# Designing a minibinder for a YbaB/EbfC family protein

## The target and its site

The target is a DNA-binding protein of the YbaB/EbfC family from Mycetocola, and the sequence used here may be a single domain of it.

Target sequence: MIQDPDEVLAGIDEDVRRAERRMAAQAQLVETMGQLRGIATDRGRDITVEVDTSGAITNLKLTDRATALGGTKLAPEILRVVADARGNLQEQMLASAQELLGEDDPALGALRAEVEDHRERQERAAGFHGEGLRVDGPRLGGPRPGGPRLGDPR

Starting binder, a 73-residue minibinder with two helices: MKKEEKEKIKEKLKKYKEVWKKLVKASKKALEEMKKIAKKSDGPNREIIEKIYKFLKKNFKEDIEEVEKFIKE

Predicted starting complex, target first:
Amino acid sequence: MIQDPDEVLAGIDEDVRRAERRMAAQAQLVETMGQLRGIATDRGRDITVEVDTSGAITNLKLTDRATALGGTKLAPEILRVVADARGNLQEQMLASAQELLGEDDPALGALRAEVEDHRERQERAAGFHGEGLRVDGPRLGGPRPGGPRLGDPR
Amino acid sequence: MKKEEKEKIKEKLKKYKEVWKKLVKASKKALEEMKKIAKKSDGPNREIIEKIYKFLKKNFKEDIEEVEKFIKE
Repeated sequence: MIQDPDEVLAGIDEDVRRAERRMAAQAQLVETMGQLRGIATDRGRDITVEVDTSGAITNLKLTDRATALGGTKLAPEILRVVADARGNLQEQMLASAQELLGEDDPALGALRAEVEDHRERQERAAGFHGEGLRVDGPRLGGPRPGGPRLGDPR
Repeated sequence: MKKEEKEKIKEKLKKYKEVWKKLVKASKKALEEMKKIAKKSDGPNREIIEKIYKFLKKNFKEDIEEVEKFIKE
């Protein structure tokens, strides 16, 4: 097998460029993974949770209003916010992997679907509030909840 | 192939070998950091993170093996 020296040199250059792109992508991935945090808060902004890249809770912030709820009501709300923070972390990890390794990889698509399904299972397991949708009743275009207005006798 | 062309290729490969050694080291470090993340994961979060890690590991393993093969030559 006799090869043209110019083709050999060009092949080496292409391999090096490919390796350099991979090294840059891997360094970016390492930096991104080390810096990721999952953060979530409840709708009332009474509970804020931060998790690190392992999913460990690194910060829990409660308002005075939250503490007045009492432990029985507060504990399940904390667990819901923790699950949200971990879900946000997982989505960031998937987005980073897709951006750095290829957005068209079908295995990433399947893995994203698993993350969504897992998140739904977590909500059912932690969500004894699956039927209590009223607590988040913000309406678009008009916050007229029929509340404390004089024009609404009921 | 002429002597000058062989020496030019040899010199370029020597410089590239140093760059590729750094690439292999960085790749192995990246995999070790991702492995640490997966091992530290707990509870329901671990299943998803482990799947993400295994996918990345497979991709990086193929690249590392290609580079190591090139460096040994």

The site is mostly helical. It spans the target's Pro5 to Gly34 and Leu89 to His118, along with a loop around Thr53, and mixes hydrophobic side chains with charged and polar ones.

Every structure and outcome below comes from computer prediction, not from experiment. Each mutant is made from the working design, the best binder so far, and replaces it only when predicted to boost binding.

## The binder's N terminus and second helix

Q: What happens when the binder's Met1 goes to Glu and Ile49 to Val?

A: Predicted binding stays about the same, so neither substitution is kept. At the binder's tip, Met1 rests on the target's Pro5, while Glu finds no lasting partner. In the second helix, the shorter Val still reaches the target's Met93, as Ile does. That hydrophobic contact may matter more than the one at the tip.

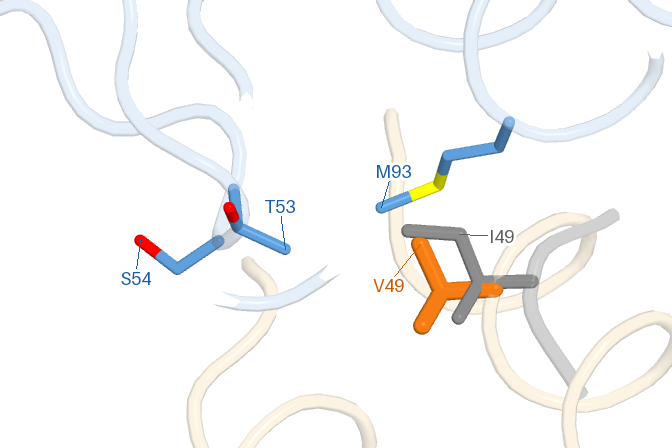
Ile49 to Val near the target's Thr53, Ser54 and Met93, with the old side chain gray, the new one orange and target residues blue. Here and below, any dashes link polar atoms that lie close in one sampled model; the text follows the consensus of the predictions, so the two can differ.

Q: How does Phe55 to Tyr, in the second helix, fare?

A: It makes little difference to predicted binding and is set aside. Phe lies against the target's Leu101, Asp105, Ala107 and Leu108, but Tyr holds only Ala107. The unchanged outcome hints that the ring's wider contacts add little.

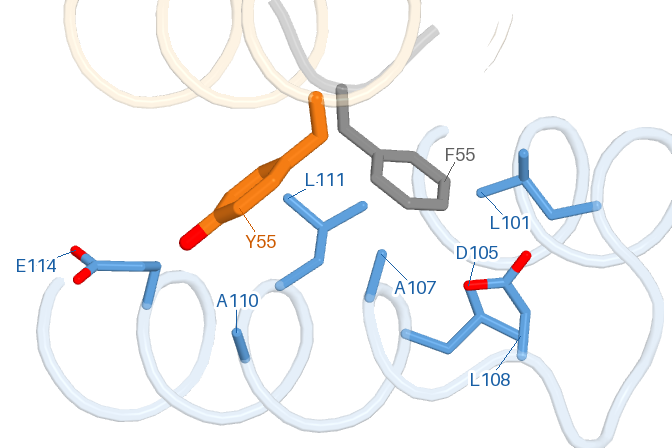
Phe55 to Tyr, with the target's Leu101, Asp105, Ala107 and Leu108.

Q: What about Glu66 to Asp, near the end of that helix?

A: No real change in binding is predicted, and Glu stays. Neither acid makes a stable contact with the target, so shortening the side chain has little to disturb.

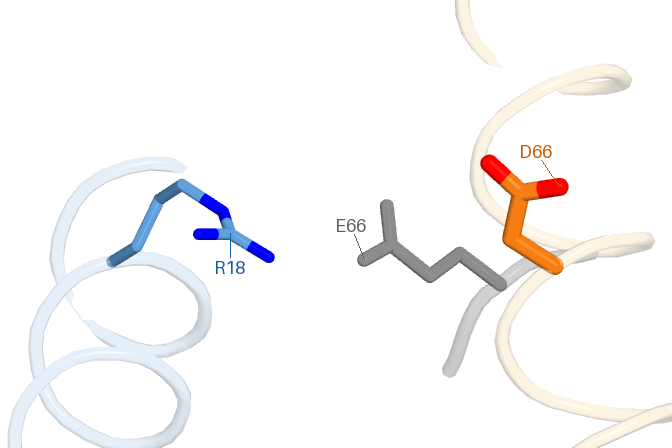
Glu66 to Asp, with the target's Arg18.

Q: And Glu66 to Asn?

A: Again predicted binding holds level, and the mutant is not adopted. Asn also remains free of the target, which suggests that the negative charge here is dispensable.

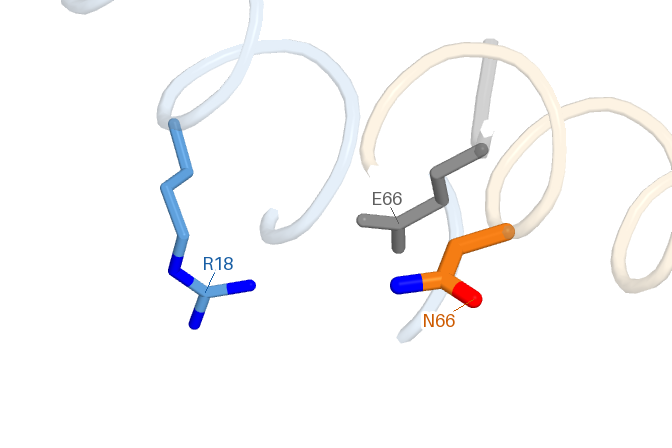
Glu66 to Asn, with the target's Arg18.

## Along the target's N-terminal helix

Q: What does Lys12 to Arg do in the binder's first helix?

A: It leaves predicted binding much as it was, so Lys remains. Both residues lean on the target's Leu9 and form a salt bridge with its Asp13. Each offers a carbon chain with a positive tip, and they appear interchangeable here.

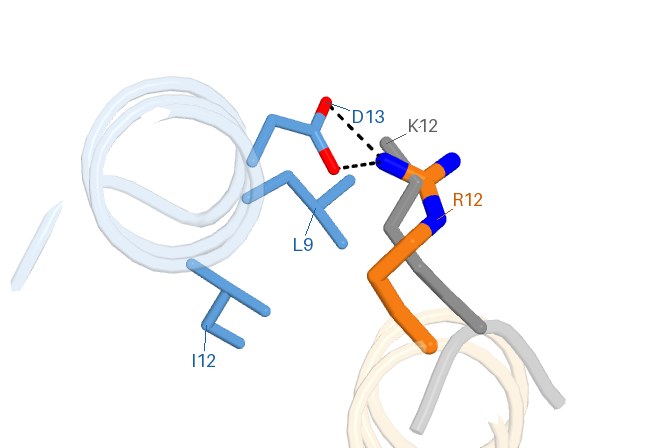
Lys12 to Arg, with the target's Leu9, Ile12 and Asp13.

Q: What comes of Glu66 to Tyr?

A: The mutant is predicted to bind about as well as the working design and is dropped. Where Glu has no regular partner, the larger Tyr just grazes the target's Arg18. Position 66 seems too peripheral for a ring to find much to grip.

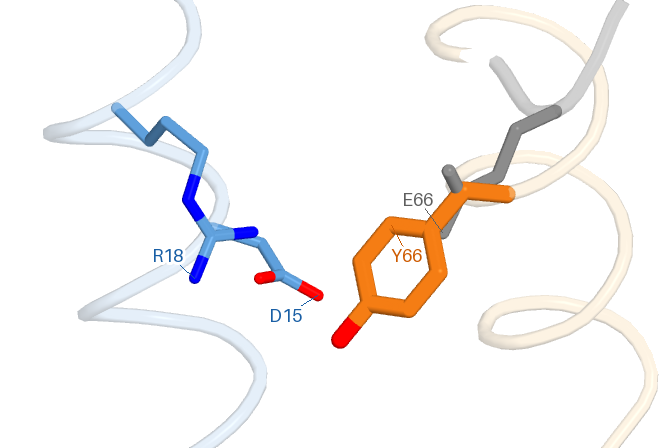
Glu66 to Tyr near the target's Asp15 and Arg18, with the old binder laid onto the new pose.

## Near the target's His118 and Met23

Q: What is the effect of Pro44 to Ile, at the start of the second helix?

A: This substitution is predicted to boost binding, and it enters the working design. Pro44 makes a backbone hydrogen bond to the target's His118 and touches its Gln122. Ile instead sits against the target's Gln90 and His118.

The whole binder also shifts. Its Trp20 gains the target's Met23 and its Ile37 gains Gly34, while its Ser27 and Asn45 lose hydrogen bonds to the target's Gln26 and Ser54. The benefit may come from Ile's branched hydrophobic surface, the new seating, or both.

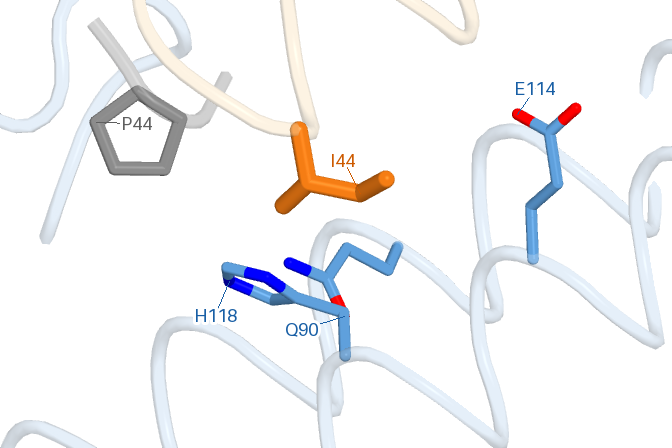
Pro44 to Ile near the target's Gln90, Glu114 and His118, with the old binder laid onto the new pose.

Q: How does the first helix take Leu23 to Phe?

A: A boost in binding is predicted, and Phe23 is carried forward. Leu contacts the target's Glu20 and Met23, whereas Phe contacts Arg22 and Met23. An aromatic face can pair well with both methionine and arginine, which may explain the gain. Nearby contacts rearrange too: the binder's Val19 picks up the target's Val16, and the binder's Ala26 meets the target's Met23 as Trp20 leaves it.

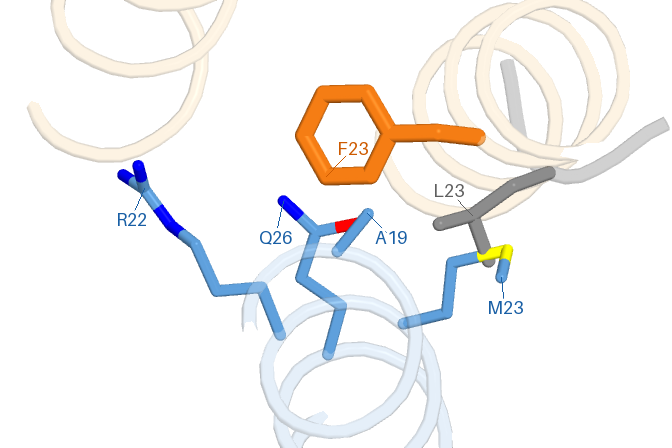
Leu23 to Phe near the target's Ala19, Arg22, Met23 and Gln26, with the old binder laid onto the new pose.

## The middle of the binder's second helix

Q: What follows from Ile49 to Gly together with Ile52 to Val?

A: The pair is predicted to diminish binding sharply, and both isoleucines stay. Ile49 fits against the target's Thr53 and Met93, but Gly scarcely reaches Met93. Position 52 trades the target's Ala97 for Met33. The binder's loop residues Ser41 and Asp42 also lose their hydrogen bonds with the target's Thr53.

Removing hydrophobic bulk probably loosens this region, and glycine tends to destabilize helices. Val was tolerated at 49 earlier, which makes Gly a suspect, but neither substitution is tested alone.

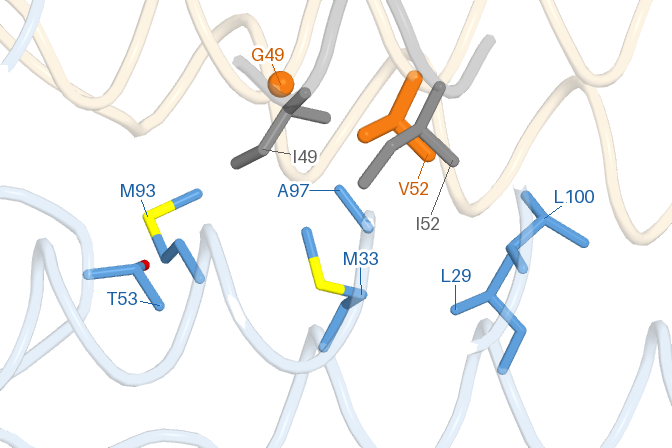
Ile52 to Val and Ile49 to Gly, with the target's Met33, Thr53, Met93 and Ala97.

Q: How does Phe55 to Ile, combined with Glu66 to Lys, turn out?

A: Together they are predicted to boost binding, and the working design takes both. In the current pose, Phe55 touches the target's Leu100 and Leu101, while Ile touches Leu101 and Ala107, a nonpolar patch plausibly suited to a compact side chain. Lys66, replacing an unpartnered Glu, lies near the target's Arg18, where like charges would ordinarily repel. Elsewhere, the binder's Tyr16 gains a hydrogen bond to the target's Asp15. Ile55 is the easier substitution to rationalize, but the credit cannot be divided.

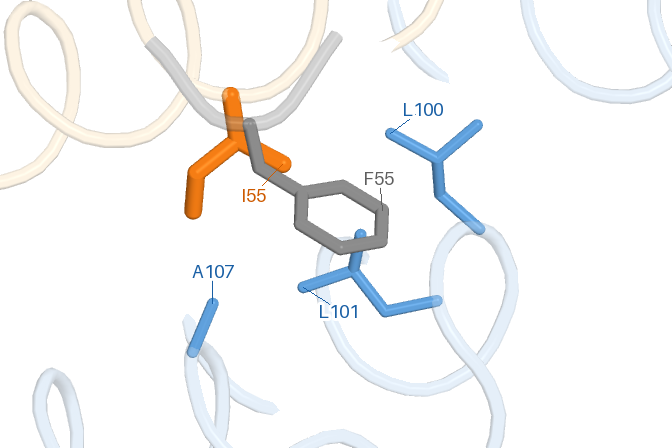
Phe55 to Ile, with the target's Leu100, Leu101 and Ala107.

## From the target's Asp13 to Arg22

Q: What happens with Lys12 to Ile?

A: Predicted binding is essentially unchanged, and Lys is retained. Ile preserves contact with the target's Leu9 and Ile12 but gives up the salt bridge to Asp13, and the binder's tip loses touch with the target's Pro5. Since Lys, Arg and Ile perform alike, nonpolar contact may be enough here.

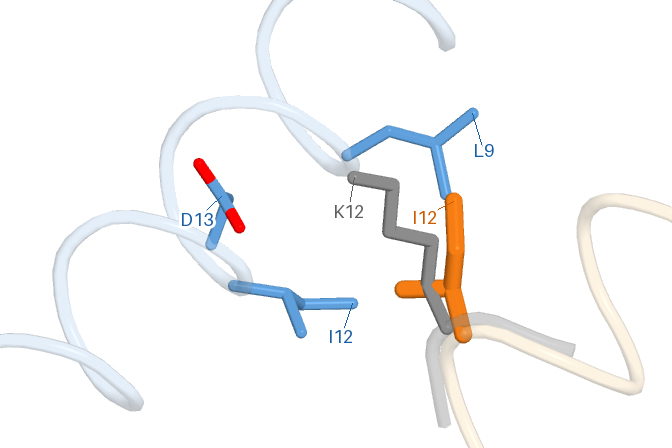
Lys12 to Ile, with the target's Leu9, Ile12 and Asp13.

Q: What about Asp63 to Gln, in the second helix?

A: The prediction shows no clear change in binding, so Asp stays. Asp forms salt bridges with the target's Arg18 and Arg22, while neutral Gln engages neither. Meanwhile, the binder's Ile52 gains the target's Met93, and its Leu56 and Asn59 gain Leu101, as some other contacts lapse. Either the salt bridges contribute little or this repacking compensates.

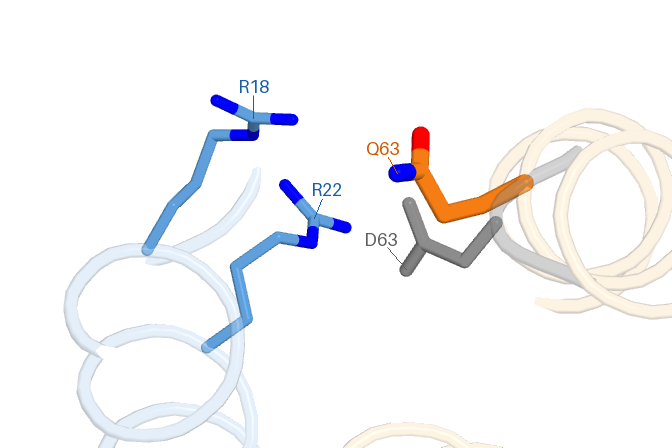
Asp63 to Gln, with the target's Arg18 and Arg22.

Q: How does Tyr16 to Arg fare in the first helix?

A: Arg is predicted to boost binding and joins the working design. Like Tyr, it stretches across the target's Ile12, Asp15 and Val16, but it replaces the hydrogen bond to Asp15 with a salt bridge. Adding a complementary charge while preserving the packing is the likely advantage. New contacts with the target's Met93 and Leu101 appear as well, though these also arose with Gln63 without a predicted gain.

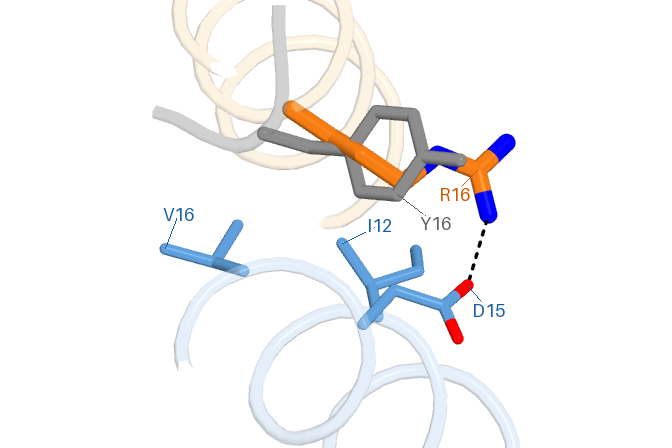
Tyr16 to Arg, with the target's Ile12, Asp15 and Val16.

Q: What does Asp63 to Tyr do?

A: It is predicted to diminish binding and is discarded. Asp's salt bridge to the target's Arg22 disappears, and Tyr only brushes the target's Arg18 and Ala19. Lost charge alone is an incomplete explanation, because Gln was tolerated. The bulky ring may fit poorly, or the loss may go uncompensated this time.

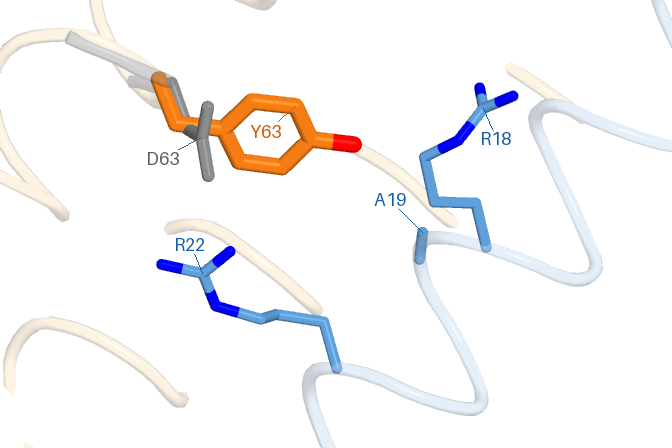
Asp63 to Tyr, with the target's Arg18, Ala19 and Arg22.

## Around the binder's connecting loop

Q: What comes of Glu33 to Lys, late in the first helix?

A: Binding is predicted to stay about level, and Glu is kept. Both side chains rest on the target's Val30. Valine has no charge to pair with, so the contact probably relies on the carbon chain that Glu and Lys share.

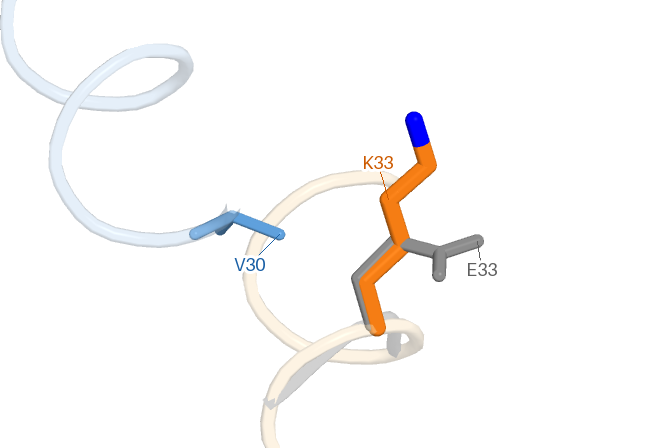
Glu33 to Lys, with the target's Val30.

Q: And Glu47 to Lys, early in the second helix?

A: This has no appreciable effect on predicted binding and is not taken up. Neither residue holds a persistent contact with the target, so the charge reversal seems to go unnoticed.

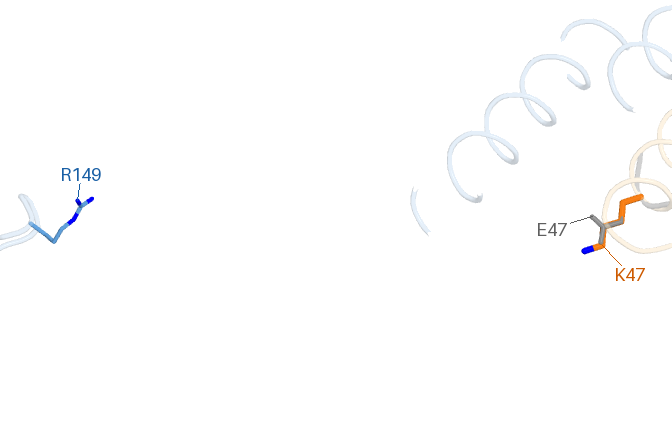
Glu47 to Lys, with the target's Arg149.

## The whole interface

The best design carries Tyr16 to Arg, Leu23 to Phe, Pro44 to Ile, Phe55 to Ile and Glu66 to Lys. It is predicted to bind far better than the starting binder, and its interface is modelled with confidence.

Final sequence: MKKEEKEKIKEKLKKRKEVWKKFVKASKKALEEMKKIAKKSDGINREIIEKIYKILKKNFKEDIEKVEKFIKE

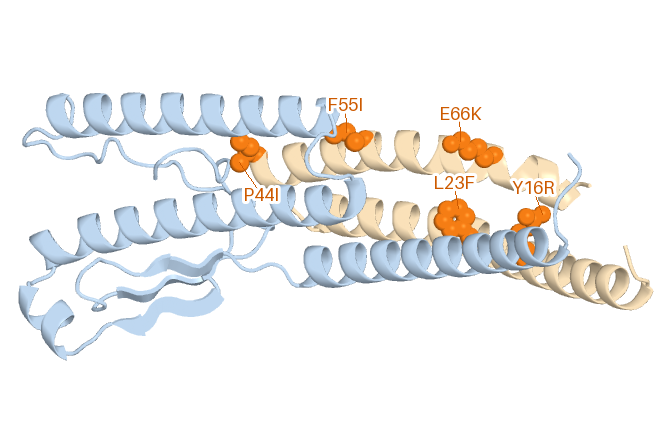
The final complex, with the target pale blue, the binder pale orange and side chains that differ from the start as orange spheres.

The predictions favor a hydrophobic stripe along the binder's second helix: Ile44 on the target's His118, Ile49 and Ile52 around Met93, and Ile55 on Leu101 and Ala107, although Ile55 was only tested alongside Lys66. Next to this stripe, the binder's Ser41 and Asp42 hydrogen-bond to the target's Thr53.

On the first helix, they favor an aromatic residue at 23 against the target's Arg22 and Met23, and a long, positive side chain at 16 that covers the target's Ile12 and Val16 while pairing with Asp15. Binder positions 12, 33, 47 and 66 appear more permissive, and 63 accepts Asp or Gln. The predictions argue against Tyr at 63 and, most strongly, against shrinking 49 and 52 together to Gly and Val.